Designing a minibinder for a putative restriction endonuclease from Bacteroidota

The starting design is an 81-residue minibinder: QSKLFRKKFKKRLIKFLKKNGWKEEKEDNKIVFYNKNGSYVIFRGNKVYLFLSNLKDIEKILKFLIKLHIRLVLEAKKERR

Its target is the putative endonuclease, or possibly one domain of it: MFFEIFSFLKKHPCKVYSAPFDVRFSRDPAYSKIDSVVQPDISVICDLSKLDDKGCFGAPDLVVEVLSPGNSRVELQNKYELYEEFGVREYWIVHPTDCTVLIYTLVEGKFVPSRLFTSGDVITSTVLPGFVLDLEGVFSQD

In silico complex, binder last:
């Protein structure tokens, strides 16, 4: 009985988080210093051992960032490098005014960009097999 | 993300959950929404915790969260008064 219950509970789907939600990264092998803290707009974590009472320690599997007017080119480059370095599997950059999505997929430690997706495209995720997002519905305001 | 952004986000996420048949349970320091599929969403302080038990709920919530972020960013750009 007890082992069957644990087996059932261990088949958890990925967890989804929305900002504010801390994602912390450390290059220190002893984990005595946190090098970076970010609050992605949306995080999908499928390795639940990364979750603690402070948020996520280490890379989420999927990060979605929705660009705002305050985002700079330097800030975007820093996030790209950070997410690539620590092993985010998919990084989605949503541009609200241009109605575009760019997806970076981690392949052998390096981000590989998609083409630019727009309204009329349907996108999928390697992090969430079977997930389908129709961008017409996403960018269709009102 | 500003305090106003987070307040609007919370309000609209709650409205979405109610529209989609999630049951609400209020406690002293948190609000819990749950559905028949075993998913639940907890609001505590300024944070939102989503425990989604199946792919269909993940798809629905993730789509809504992306759309909500887009809407709120566009509203903030208009600088409403």
């Amino acid at each position: 009985m007890f082992f069957e219950i644990f087996s059932f509970l261990k088949k958890h789907p990925c967890k989804v988080y929305s900002a504010p939600f801390d994602v912390r990264f450390s290059r220190d092998p002893a984990y005595s210093k946190i090098d970076s803290v970010v609050q992605p707009d949306i995080s999908v974590i499928c390795d639940l051992s990364k979750l603690d009472d402070k948020g996520c320690f280490g890379a989420p599997d999927l990060v979605v960032e929705v660009l705002s007017p305050g985002n700079s080119r330097v800030e975007l480059q820093n996030k790209y490098e950070l997410y690539e370095e620590f092993g985010v599997r998919e990084y989605w950059i949503v541009h609200p005014t241009d109605c575009t999505v760019l997806i970076y997929t981690l392949v052998e430690g390096k981000f590989v960009p998609s083409r630019l997706f727009t309204s009329g495209d349907v996108i999928t995720s390697t992090v969430l097999p079977g997930f389908v997002l129709d961008l017409e519905g996403v960018f269709s305001q009102d | 993300q500003s305090k106003l952004f987070r307040k609007k986000f919370k309000k609209r996420l709650i409205k979405f959950l109610k529209k989609n048949g999630w049951k609400e349970e209020k406690e002293d320091n948190k609000i819990v929404f749950y559905n028949k599929n075993g998913s639940y969403v907890i609001f505590r302080g300024n944070k939102v915790y989503l425990f989604l038990s199946n792919l269909k709920d993940i798809e629905k919530i993730l789509k809504f969260l992306i759309k909500l972020h887009i809407r709120l960013v566009l509203e903030a750009k208009k600088e409403r008064r």

The binder lays its second helix across the target, with I58, L62, I66 and I70 against hydrophobic target residues including V16, I42, V94, F131 and F139. From the first helix, R6 and F9 touch target P20 and S18. Nothing here is measured experimentally; all structures and binding effects are computed. Each round makes replacements in the best design so far and is compared with it. Residues belong to the binder unless marked as the target's.

1. Is F9->Y + L50->I + E59->D affinity-enhancing, affinity-reducing or neutral? Result: Affinity-reducing in the prediction, so the starting design stays. Y9 adds a hydrogen bond to target S18, and I50, in the fourth strand, pairs its backbone with target V16. In the second helix, the shorter D59 still touches target F131. These contacts do not explain the decline.

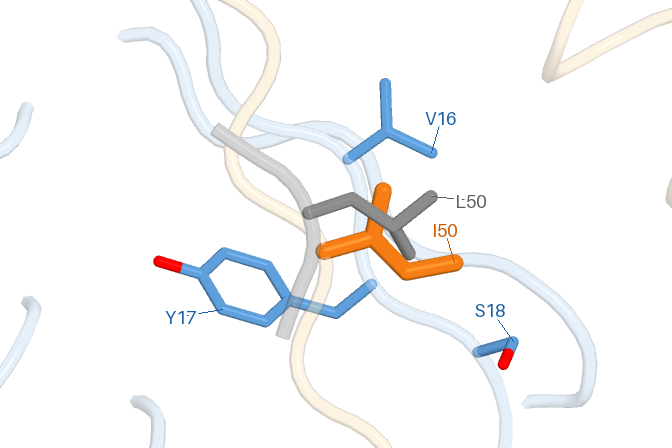
L50->I beside target V16, Y17 and S18, with the old side chain gray, the new one orange and the target's residues blue. Only one of the repeated predictions is pictured each time, with dashes for its possible hydrogen bonds; a bond that most other predictions lack is treated as absent in the text.

2. What does L52->A + K78->R do to affinity? Result: It raises predicted affinity, and both replacements are kept. Loop residue 52 gives up its packing on target V16, and the small alanine only grazes target P13 and C14. Neither side chain at 78 holds a steady contact. I66 newly reaches target W92, so a smaller loop residue may let the helix settle differently.

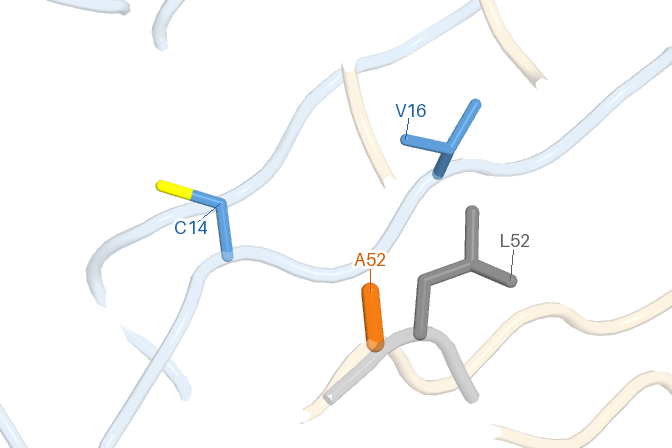
L52->A near target C14 and V16.

3. Should F51->W + L62->R be avoided? Result: Yes, predicted binding drops sharply, and the pair is discarded. The variant has no reliable placement on the target. Previously, strand residue F51 lay against target K15, and L62 against target I42, V44 and F131. A charge in that greasy patch is a plausible cause, though the bulkier tryptophan may contribute.

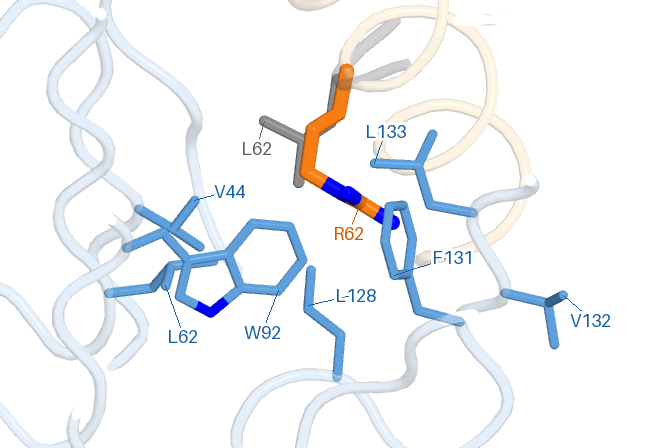
L62->R overlaid on the earlier pose, near target V44, W92 and F131.

4. Is F51->G + L74->F a good idea or a bad one? Result: A bad one; modelled binding falls, and neither is kept. Glycine loses the packing on target K15, and its flexibility may loosen the strand. Late in the second helix, F74 preserves leucine's contacts with target P96 and T97 and adds target Q141, without rescuing the pair.

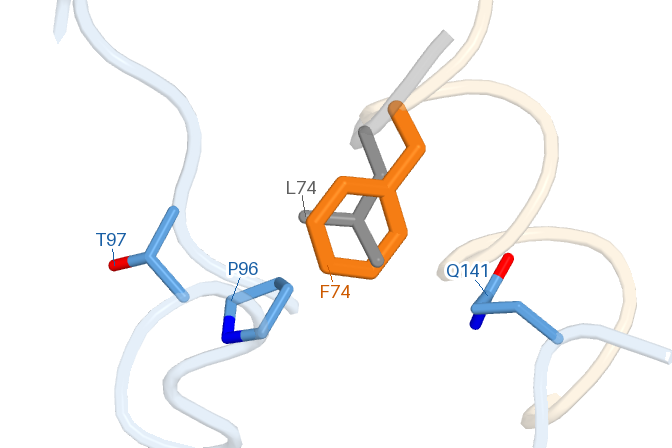
L74->F beside target P96, T97 and Q141.

5. Does L55->P + E59->R strengthen the binder's hold? Result: No, predicted binding stays roughly where it was, and the pair is not adopted. Early in the second helix, proline loses leucine's faint contact with target L128 and P129. R59 keeps target F131 and adds target G130, suggesting that a long side chain of either charge can lie there.

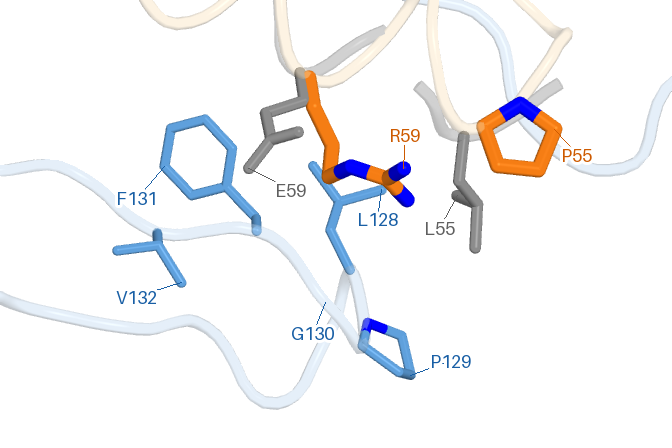
E59->R and L55->P along target L128 to V132.

6. How would you classify the effect of K47->P + K67->N? Result: Neutral in the prediction, leaving the best design so far unchanged. Strand position 47 only brushes target P20, before and after. Helix position 67 moves its hydrogen bond from the backbone of target G137 to that of target V138, apparently an even exchange.

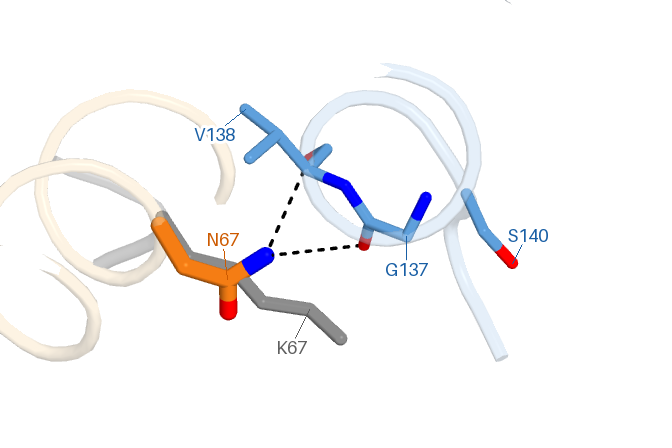
K67->N near target G137, V138 and S140.

7. What happens to affinity with V48->T + Y49->E? Result: Predicted affinity rises greatly, and both are carried forward. In the fourth strand, V48 hardly met target S18, whereas T48 pairs with it backbone to backbone. E49 retains tyrosine's packing on target Y17, hydrogen-bonds to it and forms a salt bridge with target K15. Strand pairing and complementary charge probably work together.

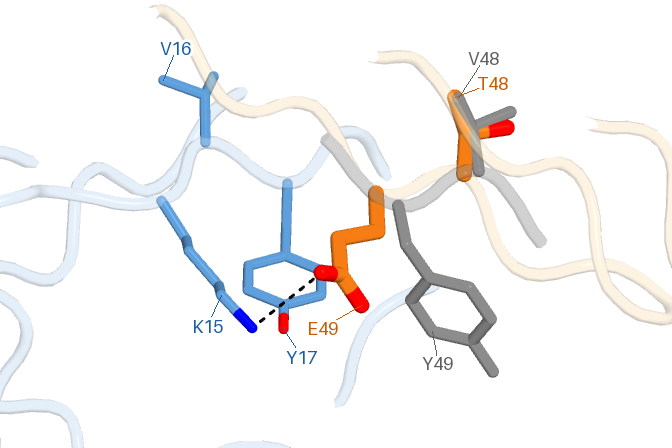
Y49->E and V48->T by target K15, V16 and Y17.

8. Should you steer clear of E49->H + F51->I + R80->I? Result: Yes, computed binding weakens, and all are dropped. H49 still rests on target Y17 but loses both the hydrogen bond and the salt bridge to target K15, a likely cost of removing the carboxylate. Position 51 shifts from target P13 to K15, while the helix end at 80 loses a marginal contact with target P69.

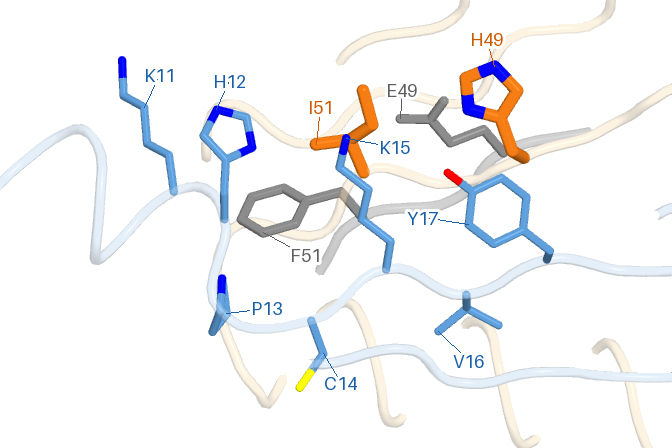
E49->H and F51->I along target K11 to Y17.

9. Is R6->A + L74->T good or bad for binding? Result: Bad; predicted binding falls steeply, and the pair is rejected. R6 packed on target P20, and L74 on target P96 and T97. Neither shorter side chain keeps a steady contact, and V73 also leaves target P96. Both helices appear to lose support, though their shares cannot be separated.

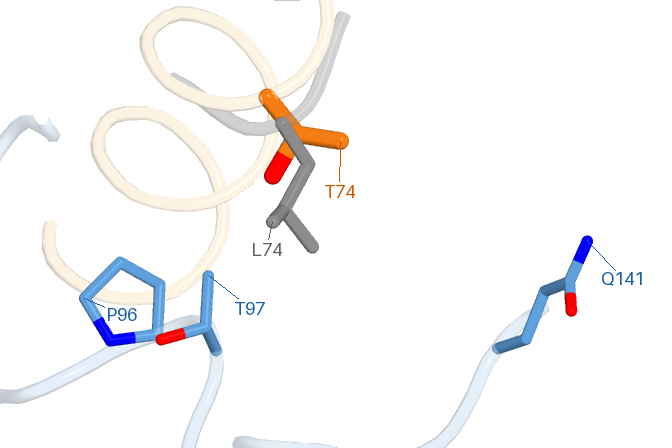
L74->T near target P96, T97 and Q141.

10. Does R6->E + L62->H + K63->E tighten binding? Result: No, it is predicted to be far weaker, and none is retained. No dependable pose emerges. The original residues covered target P20 (R6), V16 and F131 (L62), and L133 and G137 (K63). As in round 3, a polar group at 62 may suit its hydrophobic surroundings poorly, but two charge reversals accompany it.

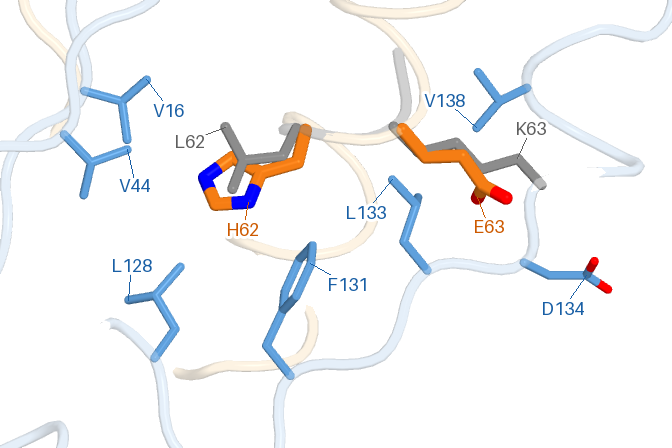
L62->H and K63->E superimposed on the earlier pose, near target V16, F131 and L133.

11. Does T48->S + L65->V + I70->M enhance affinity, reduce it or leave it alone? Result: It reduces predicted affinity and is set aside. S48 hydrogen-bonds to target S18, but the backbone pairing is gone, perhaps because serine favors strands less than threonine does. In the helix, V65 still touches target I42, while M70 trades target V94 for V138.

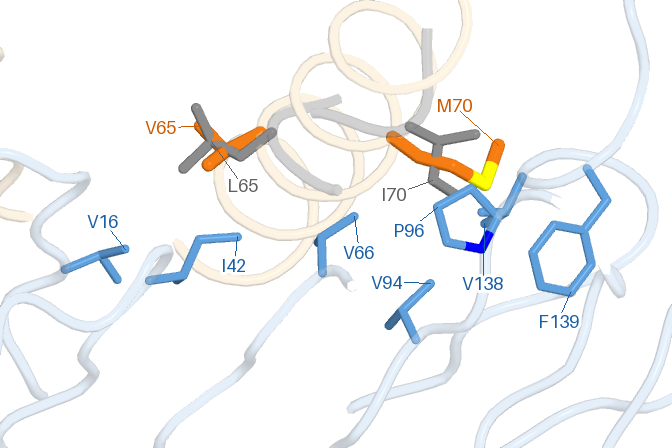
I70->M and L65->V among target I42, V94, P96, V138 and F139.

12. What does Y40->E + L50->V + V73->T do to affinity? Result: Modelled affinity goes up, and this becomes the best design so far. In the third strand, E40 loses tyrosine's hydrogen bond to target K15 and only skims target K11. V50 maintains the pairing with target V16, and T73 keeps target S68 but leaves P96. The gain may arise nearby, where the backbones of G38 and A52 now hydrogen-bond to target K11 and H12.

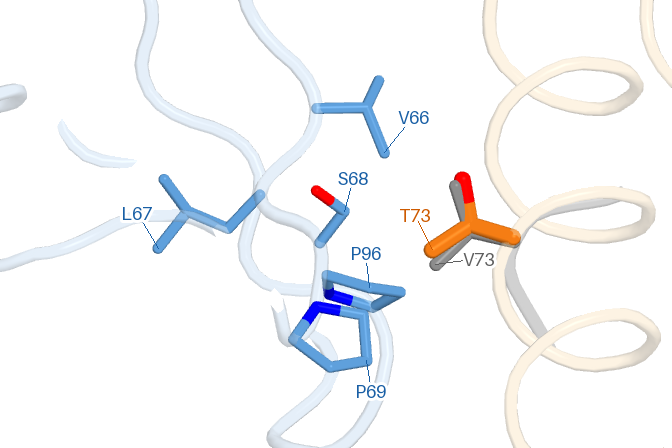
V73->T near target S68, P69 and P96.

13. Is T48->M + V50->R + A52->E one to avoid? Result: Yes, predicted binding declines, so it goes no further. These positions lose their backbone pairing with target S18, V16 and H12, although M48 and R50 pack on target S18 and Y17. E52 forms a salt bridge with target K15 while E49 loses its own. Side-chain contacts seem a poor substitute for the paired strand.

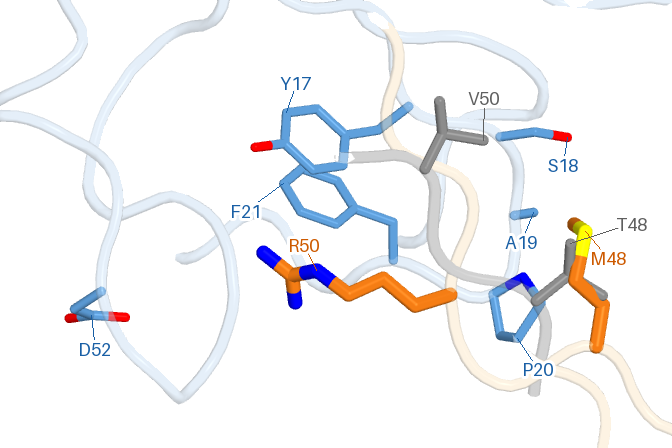
T48->M and V50->R near target Y17, S18 and P20, with the old binder laid onto the new pose.

14. Is E49->D + E59->D a good move or a bad one? Result: A bad one; computed binding drops, and both glutamates stay. Aspartate keeps the charge but is one carbon shorter. D49 loses the salt bridge to target K15 and the hydrogen bond to target Y17. D59 touches target F131 but no longer bonds to the backbone of target V132. Reach appears to matter.

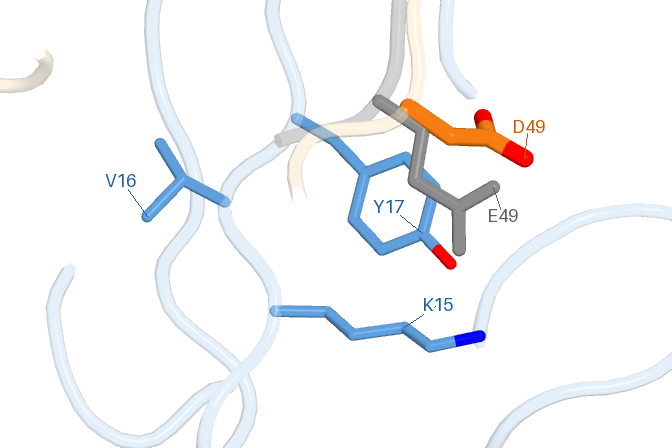
E49->D beside target K15, V16 and Y17.

15. Does F51->A + K77->I strengthen the binder's hold? Result: Yes, predicted binding improves, and both are kept. A51 largely withdraws from target K11 and K15, and E40 gains a salt bridge with target K11, possibly using the vacated room. Small size alone is not the explanation, since the earlier glycine variant fared worse. Near the helix end, I77 packs where lysine did, offering target P69 a fully nonpolar partner.

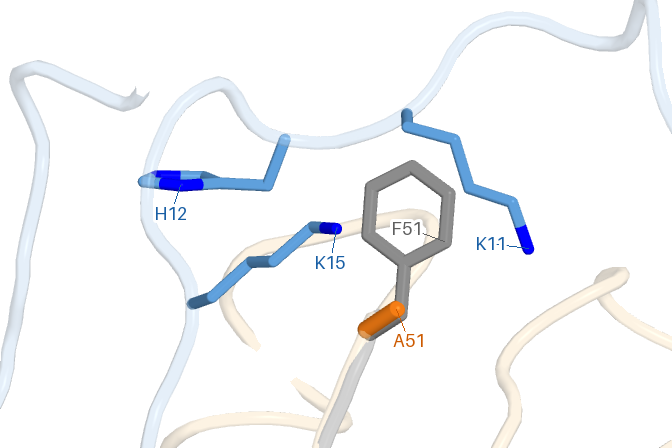
F51->A near target K11, H12 and K15.

16. Is G38->Y + V50->N enhancing, reducing or neutral for affinity? Result: Reducing, by prediction, and neither is adopted. In the third strand, Y38 keeps the backbone bond to target K11 and adds packing on target L9. N50 stays paired with target V16 and adds a hydrogen bond to its backbone. However, E40 loses its salt bridge and T48 its pairing with target S18, which may outweigh those additions.

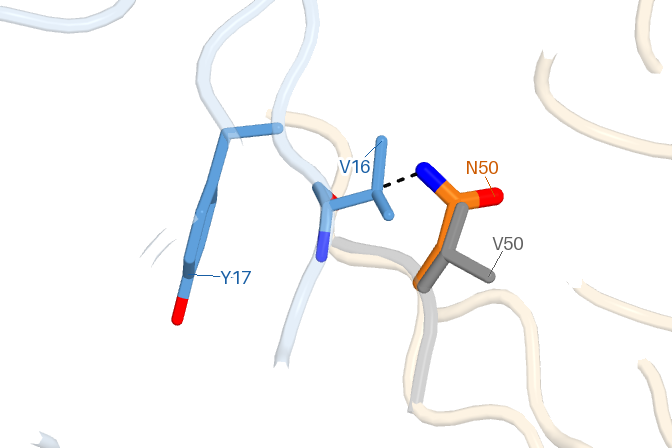
V50->N beside target V16 and Y17.

17. What does N46->M + L74->E do to affinity? Result: Predicted affinity is about the same, and the pair is not taken up. Loop residue 46 packs on target P20 either way. E74 gives up leucine's packing and only grazes target P96 and Q141. That packing therefore seems dispensable here, which cautions against blaming position 74 alone for round 9.

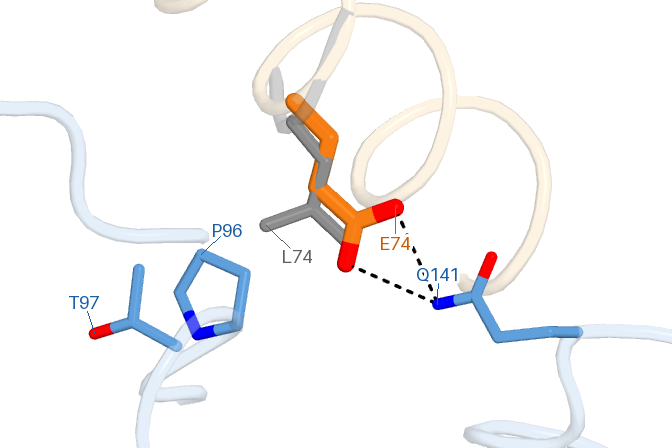
L74->E near target P96, T97 and Q141.

The best design overall comes from round 15 and is predicted, with a confidently modelled interface, to bind far better than the start. It carries Y40->E + V48->T + Y49->E + L50->V + F51->A + L52->A + V73->T + K77->I + K78->R.

Final sequence: QSKLFRKKFKKRLIKFLKKNGWKEEKEDNKIVFYNKNGSEVIFRGNKTEVAASNLKDIEKILKFLIKLHIRLTLEAIRERR

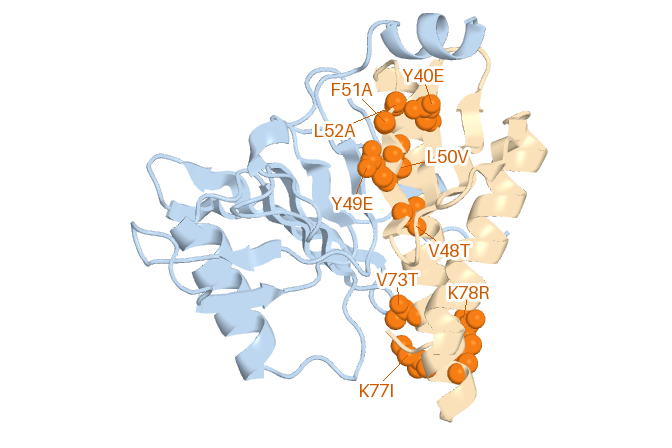
The whole final complex, with the target pale blue, the binder pale orange and side chains that differ from the start as orange spheres.

The predictions favor a binder that combines a paired strand with a hydrophobic helix face. Along the strand, they favor the beta-branched T48 and V50 opposite target S18 and V16, followed by alanines at 51 and 52. They also favor glutamates at 49, reaching target K15 and Y17, and at 40, reaching target K11.

On the helix, nonpolar L55, I58, L62, L65, I66 and I70 cover the target surface running from L128 and F131 through I42 to W92, V94 and F139. A long side chain suits 59, and a hydrogen-bond donor suits 67. R6 against target P20 is worth preserving, while 46, 47 and 74 tolerate some changes.

The predictions argue against polar or charged residues at 62, shortened glutamates at 49 and 59, and extra contacts gained at the expense of strand pairing. Because every round combines replacements, these preferences for individual positions remain inferences.